# Redesigning a minibinder for a DUF6593 protein

The surface this binder covers includes a loop of hydrophobic and charged residues, several strands and a neighboring helix. It belongs to a DUF6593 domain-containing protein from the fungal family Psathyrellaceae.

Target sequence: MADSTFDPSASRLSFESTETLIDASPLILKFNRRSVTNATIYSHTFPVYRISTNKDGTKTDVYDTLGNETRIATIKRREFLPDVIKYRNRGNGTAANDVVKINNWLKYEKLEGGLTGVSFDSTCGQLTWRYGQLERYRLALYKSKDFSNPIAYLDLSEPGIPILLRISPGYQYLVEDILMSALILEYKLKMFERLKKHDLLYGPILGSLVSFR

The starting design is a 74-residue minibinder that meets this surface with two helices and its N-terminal loop.

Starting sequence: DDDEEDLTKEQKAAIRKEIAEELSPEIKEIAKLIRKALKSGDDGVQEILMILSNMEKLLSDKIKPIVKEVKKEQ

Computed backbone of the complex, before any changes:
Amino acid sequence: MADSTFDPSASRLSFESTETLIDASPLILKFNRRSVTNATIYSHTFPVYRISTNKDGTKTDVYDTLGNETRIATIKRREFLPDVIKYRNRGNGTAANDVVKINNWLKYEKLEGGLTGVSFDSTCGQLTWRYGQLERYRLALYKSKDFSNPIAYLDLSEPGIPILLRISPGYQYLVEDILMSALILEYKLKMFERLKKHDLLYGPILGSLVSFR
Amino acid sequence: DDDEEDLTKEQKAAIRKEIAEELSPEIKEIAKLIRKALKSGDDGVQEILMILSNMEKLLSDKIKPIVKEVKKEQ
Repeated sequence: MADSTFDPSASRLSFESTETLIDASPLILKFNRRSVTNATIYSHTFPVYRISTNKDGTKTDVYDTLGNETRIATIKRREFLPDVIKYRNRGNGTAANDVVKINNWLKYEKLEGGLTGVSFDSTCGQLTWRYGQLERYRLALYKSKDFSNPIAYLDLSEPGIPILLRISPGYQYLVEDILMSALILEYKLKMFERLKKHDLLYGPILGSLVSFR
Repeated sequence: DDDEEDLTKEQKAAIRKEIAEELSPEIKEIAKLIRKALKSGDDGVQEILMILSNMEKLLSDKIKPIVKEVKKEQ
């Protein structure tokens, strides 16, 4: 009954590329505050990210709390020049974590039915955010042009309930790109909603161009 | 990209004035499109996001020289 004729200690090399990132359960990120500018983000009971914004709102840093508070990205929001992100893990081989204009990364496009999407490239192909697909889901992310089922969504429909970012099984390895794009888009949507709610009719400079860019 | 963190209040005011003088037609057109979109109800956000994306690069190309010139005049 012993069939130990072979030596399995010669390793059966498994490819380690992304297999540990494929998980059958969703990744649910819970914000400890209803804020995309100042919050700690939890996976279950563990803090995994922290978002910190300076007093005037022009600089948002995101830290990986599992990585000894390593800064993973900085968003700079500017009055006259385009917003930029220094996104350390974008493209990983990008020289020195170059500062990237956000409009070169997140591309707005017109979709069927008059809808606007925001697309970016990923290792699994193009991903597209859509706004307002369902009243419950503020932002929903889809793979390519397959809008049948989102692969992630940001849920903040209920006041008093924590903000949730849900990423479908098999896509958790994209968490940093999904998170950073969601934070950027939700911030812009909140600025638009402030403008809409206040019905601000400034002159050419005062508020209309500057405050919602 | 250029840094605008070093701008003083006076420099920012000068930049705003120069933008108003040189880019007033473009800014007025953008403001009209935004006001129209704000009144469109369901589709307003979609339209505004597209308007902003289409015009941001054009305005940046015209605003950047203004920022540089004001910084030079010190």

None of these binders has been made or tested, so every structure and outcome is computed rather than measured. Each variant is built from the best design so far and compared with it.

1. Q: Does E4F help, hurt or make no difference? A: It hurts predicted binding badly. E4, in the binder's N-terminal loop, lies against target R78, E79 and F80 and hydrogen-bonds to the backbone of E79, F80 and L81. With phenylalanine there, no reliable complex emerges, probably because the ring cannot make those hydrogen bonds.

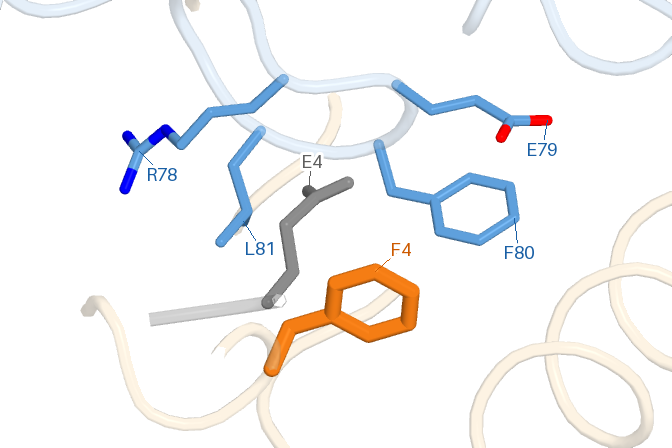
E4F near target R78, E79, F80 and L81, with the old side chain gray, the new one orange and target residues blue. Only one of the repeated predictions is pictured each time, with dashes for its possible hydrogen bonds; the text follows the consensus of the predictions, so the two can differ.

2. Q: Is L49V/K64N tolerated without loss of affinity? A: No, predicted affinity falls sharply. On the binder's second helix, L49 rests on target Y108 and K64 on target L81. Both replacements are shorter and less suited to a helix, but the binder's placement becomes uncertain, and neither can be blamed alone.

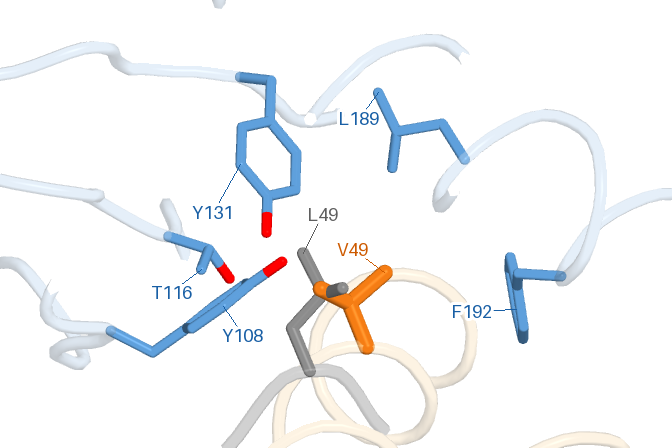
L49V near target Y108, Y131, L189 and F192.

3. Q: Does the E56W variant bind less or more avidly? A: Much less avidly, by prediction. E56, on the binder's second helix, forms a salt bridge with target R213. Tryptophan removes the charge and adds bulk, either of which could explain why the variant finds no convincing fit.

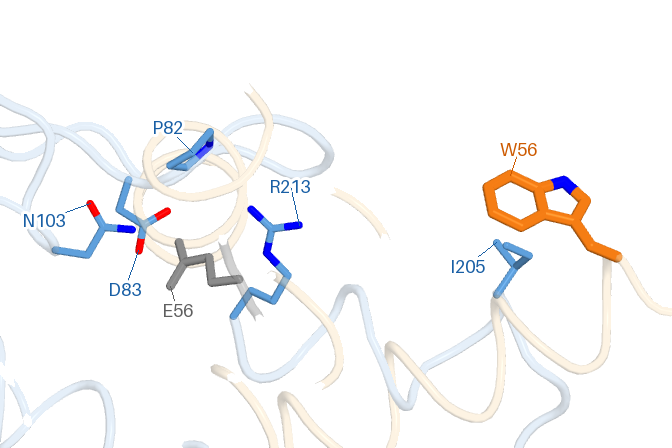
E56W near target P82, D83, N103 and R213.

4. Q: Is E56M/V67W a neutral change? A: No, it is predicted to be very detrimental. Methionine cannot keep the salt bridge to target R213, while tryptophan puts a large ring where the binder's second helix meets target F80. No dependable structure results, and either substitution could be responsible.

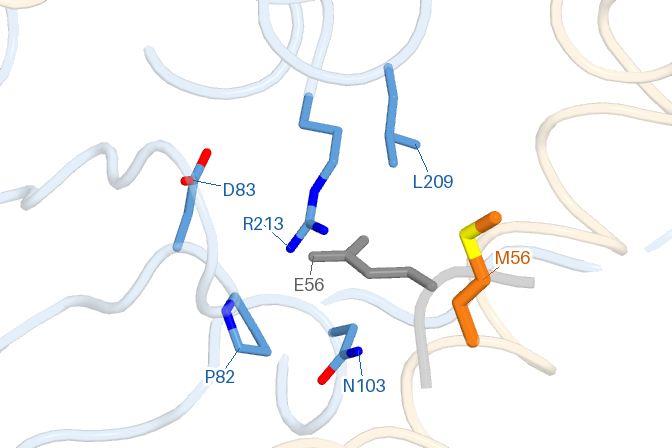
E56M near target P82, N103, L209 and R213.

5. Q: Is binding preserved in L49M/V67L? A: No, computed binding is greatly reduced. The original side chains touch target Y108 and F80, respectively, and both replacements remain hydrophobic. Even so, the binder loses its well-defined placement, which the contacts do not explain.

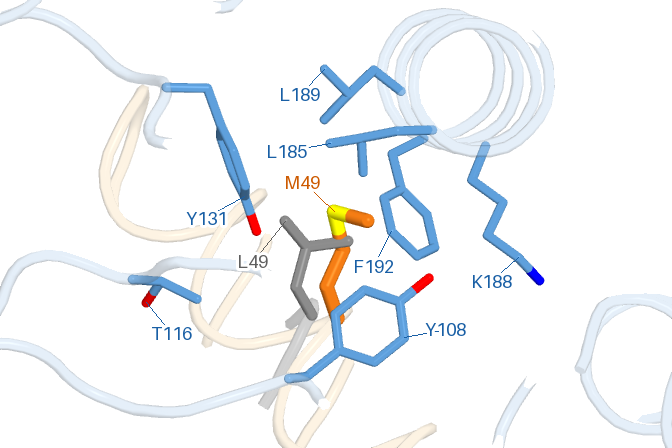
L49M near target Y108, Y131, L189 and F192.

6. Q: True or false: L49R changes binding very little. A: False; predicted binding deteriorates severely. The binder's leucine against target Y108 becomes a long, charged side chain, and no trustworthy complex forms. The cost of burying a charge beside that aromatic ring is a plausible cause.

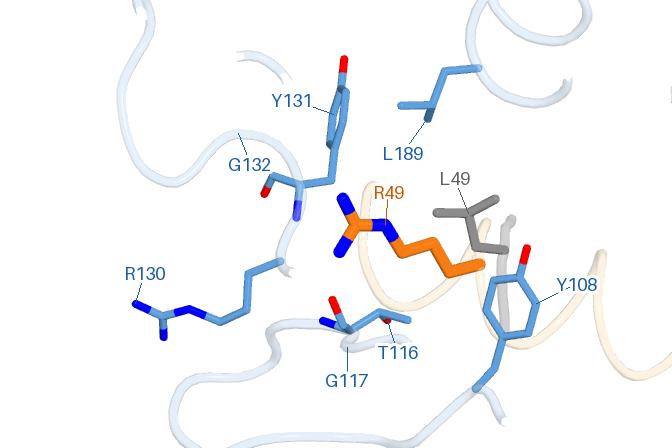
L49R near target Y108, T116, Y131 and L189.

7. Q: How does L7Y/E56Q rate: helpful, harmful or neutral? A: Very harmful, in the prediction. Tyrosine enlarges a binder loop residue that touches target F80, while glutamine keeps roughly the shape of binder E56 without the charge that pairs with target R213. The bound arrangement is uncertain, and the two effects cannot be separated.

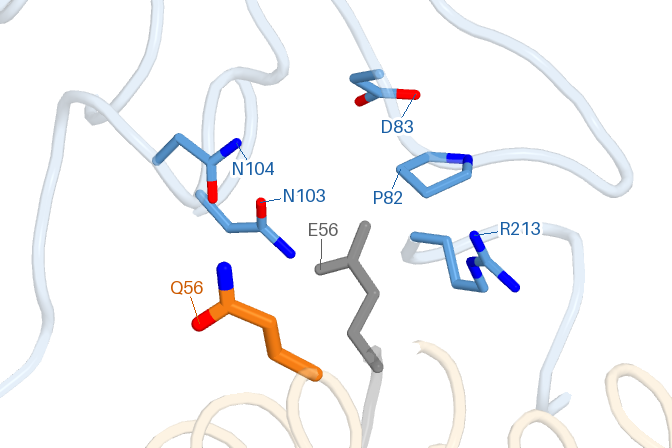
E56Q near target P82, N103, N104 and R213.

8. Q: Can the binder take L49E without losing affinity? A: No, modelled affinity drops. Glutamate still touches target Y108 and also reaches Y131. However, binder Q46 loses a backbone hydrogen bond to target T116, and binder M50 loses contact with target E109. A charge at this largely hydrophobic site seems to unsettle its neighbors.

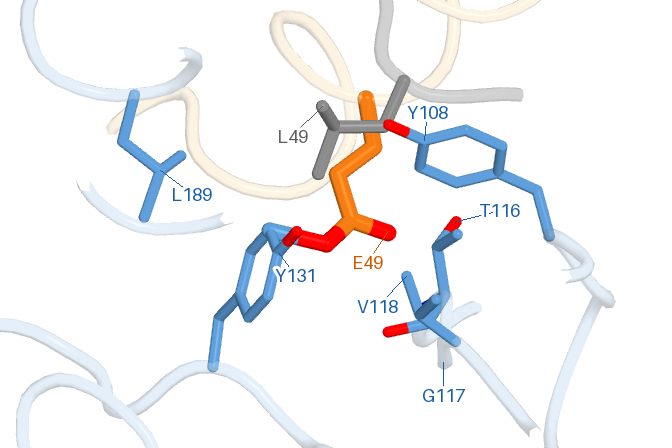
L49E near target Y108, T116, Y131 and L189.

9. Q: Does I15E make binding weaker or stronger? A: Far weaker, as computed. I15, on the binder's first helix, is among the side chains surrounding target F80. The variant has no clear docking position, probably because a carboxylate makes a poor lining for the hydrophobic cradle around that ring.

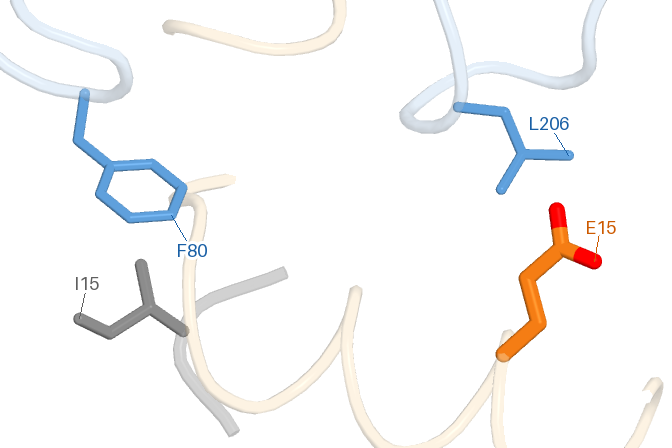
I15E near target F80 and L206.

10. Q: Is K64L neutral as far as binding goes? A: No, the predicted loss is large. Binder K64 lies against target L81, which might seem a good partner for another leucine. Yet the variant cannot be placed with confidence, and that contact does not tell us why.

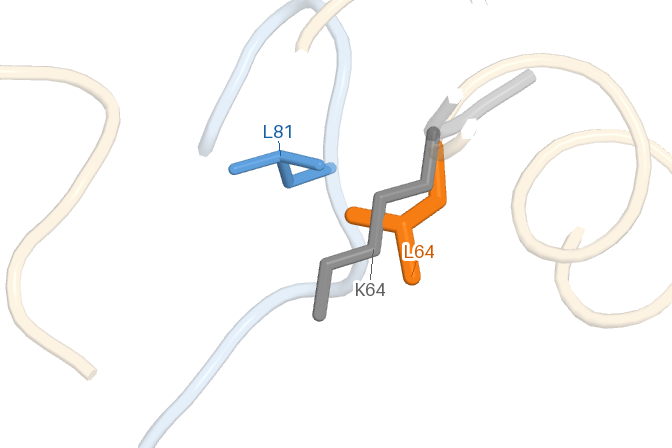
K64L near target L81.

11. Q: Does A31R preserve binding? A: Predicted binding is preserved and improved. A31, on the binder's first helix, has no consistent target contact, whereas arginine reaches out to hydrogen-bond with the backbone of target G203. The binder shifts, bringing its I48, I51 and L52 against target L189, F192 and Y108, respectively. These gains apparently outweigh the loss of binder E4's hydrogen bond to target L81 and of the packing of binder L7 and L38 against target F80 and F192. A31R is carried forward.

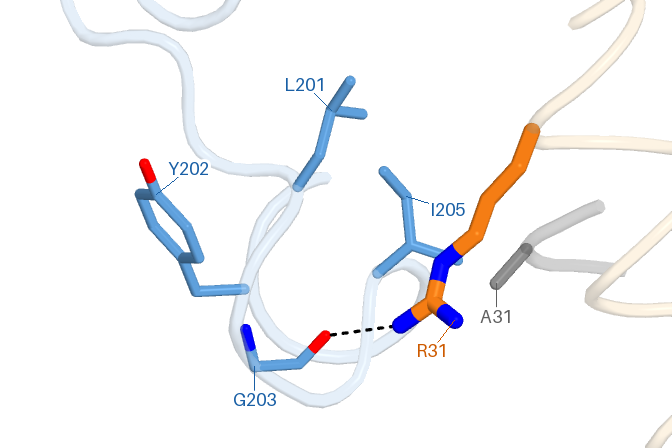
A31R near target L201, Y202, G203 and I205.

12. Q: True or false: L52G/E56Y leaves binding much as it is. A: False; modelled binding worsens greatly. In the best design so far, binder L52 touches target Y108 and K188, while binder E56 touches target N103 and Y108 and hydrogen-bonds to N103. Glycine strips away packing and can loosen a helix, and tyrosine adds bulk. Either may explain the lack of a reliable fit.

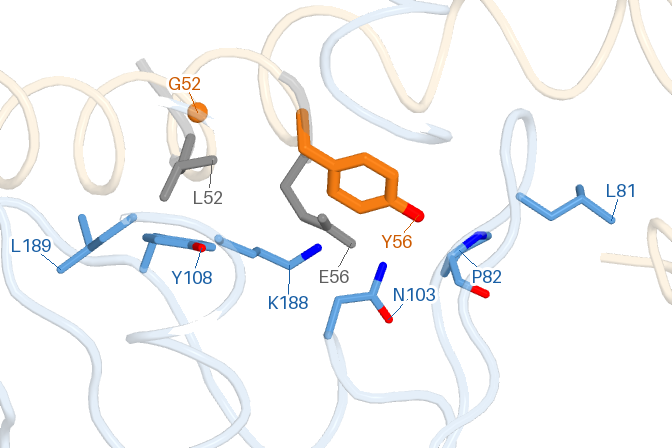
L52G/E56Y near target P82, N103, Y108 and K188.

13. Q: Does I51W/E56P help, hurt or do neither? A: It is predicted to hurt a great deal, leaving the complex ill defined. Tryptophan may crowd target F192, which binder I51 touches. Proline gives up the hydrogen bond to target N103 and may kink the binder's second helix.

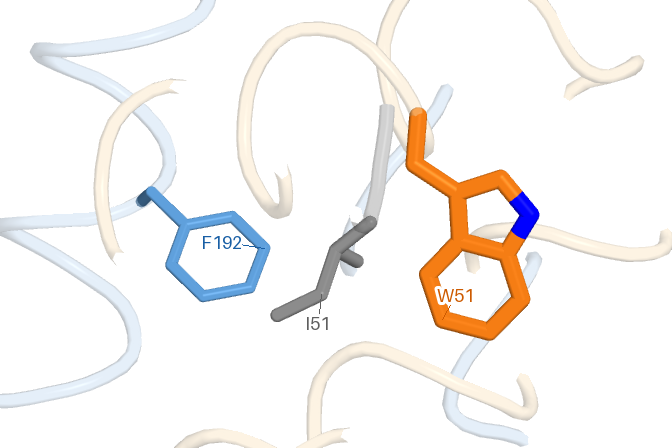
I51W near target F192.

14. Q: Is L38E tolerated without loss of affinity? A: Yes, and predicted affinity even improves. On the binder's first helix, glutamate lies against target K196 just as leucine does, and may suit its positive charge better, although no salt bridge appears. The binder also shifts: its L7 regains target F80 and its L49 reaches target L189, while its E4 leaves target R78. L38E is kept alongside A31R.

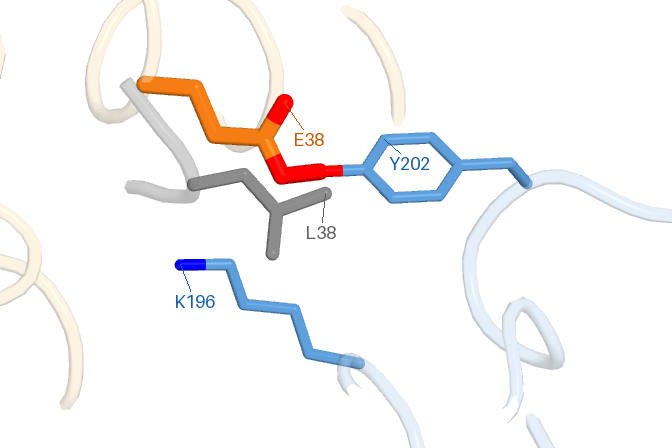
L38E near target K196 and Y202.

15. Q: Does Q46F/V67I bind less or more avidly than the best design so far? A: More avidly, by prediction. Q46, on the binder's second helix, touches target L115 and T116 and hydrogen-bonds to the backbone of G114 and T116. Phenylalanine instead nestles among target T116, G117, V118, W129, R130, Y131, L139 and L189. Binder I67 rests against target F80 and L81, which valine only grazes. As the binder moves, its E4 gains contact with target R78 and E79, while its I34, E38 and V45 leave target F192, K196 and R138, respectively. Better hydrophobic packing probably explains the gain, though neither substitution is tested alone. Both are kept.

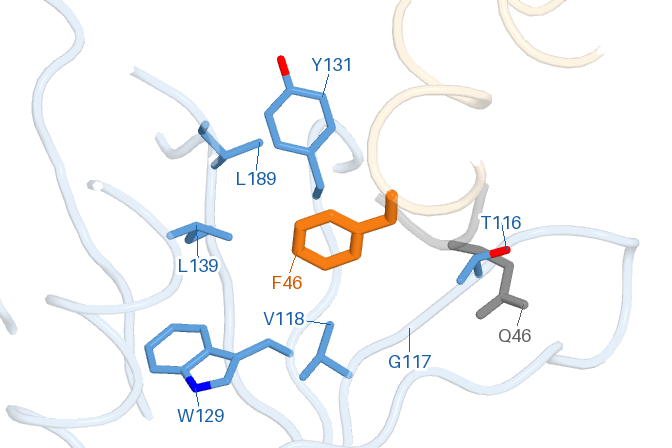
Q46F near target T116, V118, W129, Y131, L139 and L189.

16. Q: Is L49F a neutral change for binding? A: Yes, predicted binding is about the same. Phenylalanine keeps leucine's contacts with target Y108 and L189 and adds K188, F192 and F212. Meanwhile, binder F46 loses target L189, binder I67 loses target F80, and binder K57 loses its hydrogen bond to the backbone of target N103. Gains and losses appear to cancel, and L49 stays.

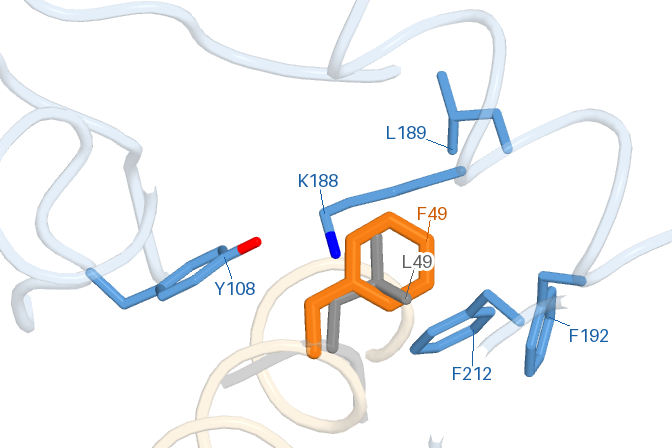
L49F near target Y108, K188, L189, F192 and F212.

The best design overall carries A31R/L38E/Q46F/V67I. It is predicted to bind far better than the starting design, with a confidently modelled interface.

Final sequence: DDDEEDLTKEQKAAIRKEIAEELSPEIKEIRKLIRKAEKSGDDGVFEILMILSNMEKLLSDKIKPIIKEVKKEQ

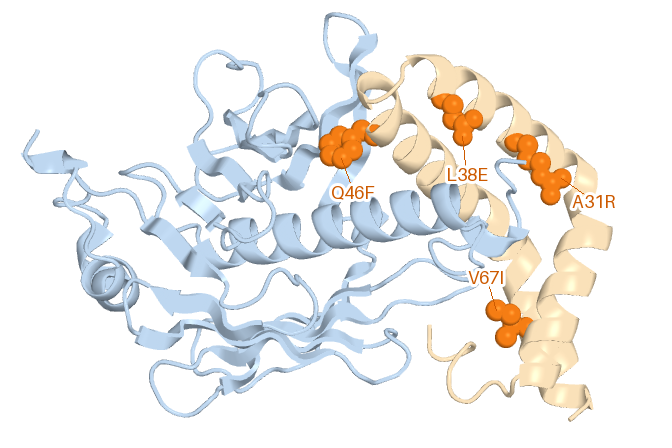
The final complex, with the target pale blue, the binder pale orange and the A31R/L38E/Q46F/V67I side chains as orange spheres.

What does this target want from a binder? At the target loop bearing F80 and L81, the predictions favor a hydrophobic cradle, supplied by binder L7, I15, I19 and I67. Polar contacts flank it: binder E4 hydrogen-bonds to the loop's backbone, and binder R16 pairs with target E79.

Across the target's strands and adjoining helix, the favored design places an aromatic ring at binder position 46, beside target W129 and Y131. Binder V45, I48, L49 and M50 cover the patch formed by target Y108, L189 and F192, and position 49 accepts leucine or phenylalanine. The predictions also favor arginine at binder position 31 and glutamate at 38, although neither keeps a steady target contact in the final model.

On the binder, the predictions argue against a charge at position 15 or 49, and against trading E4, E56 or K64 for the hydrophobic side chains tried here. Glycine or proline within the second helix also looks risky, though each appears only alongside another substitution.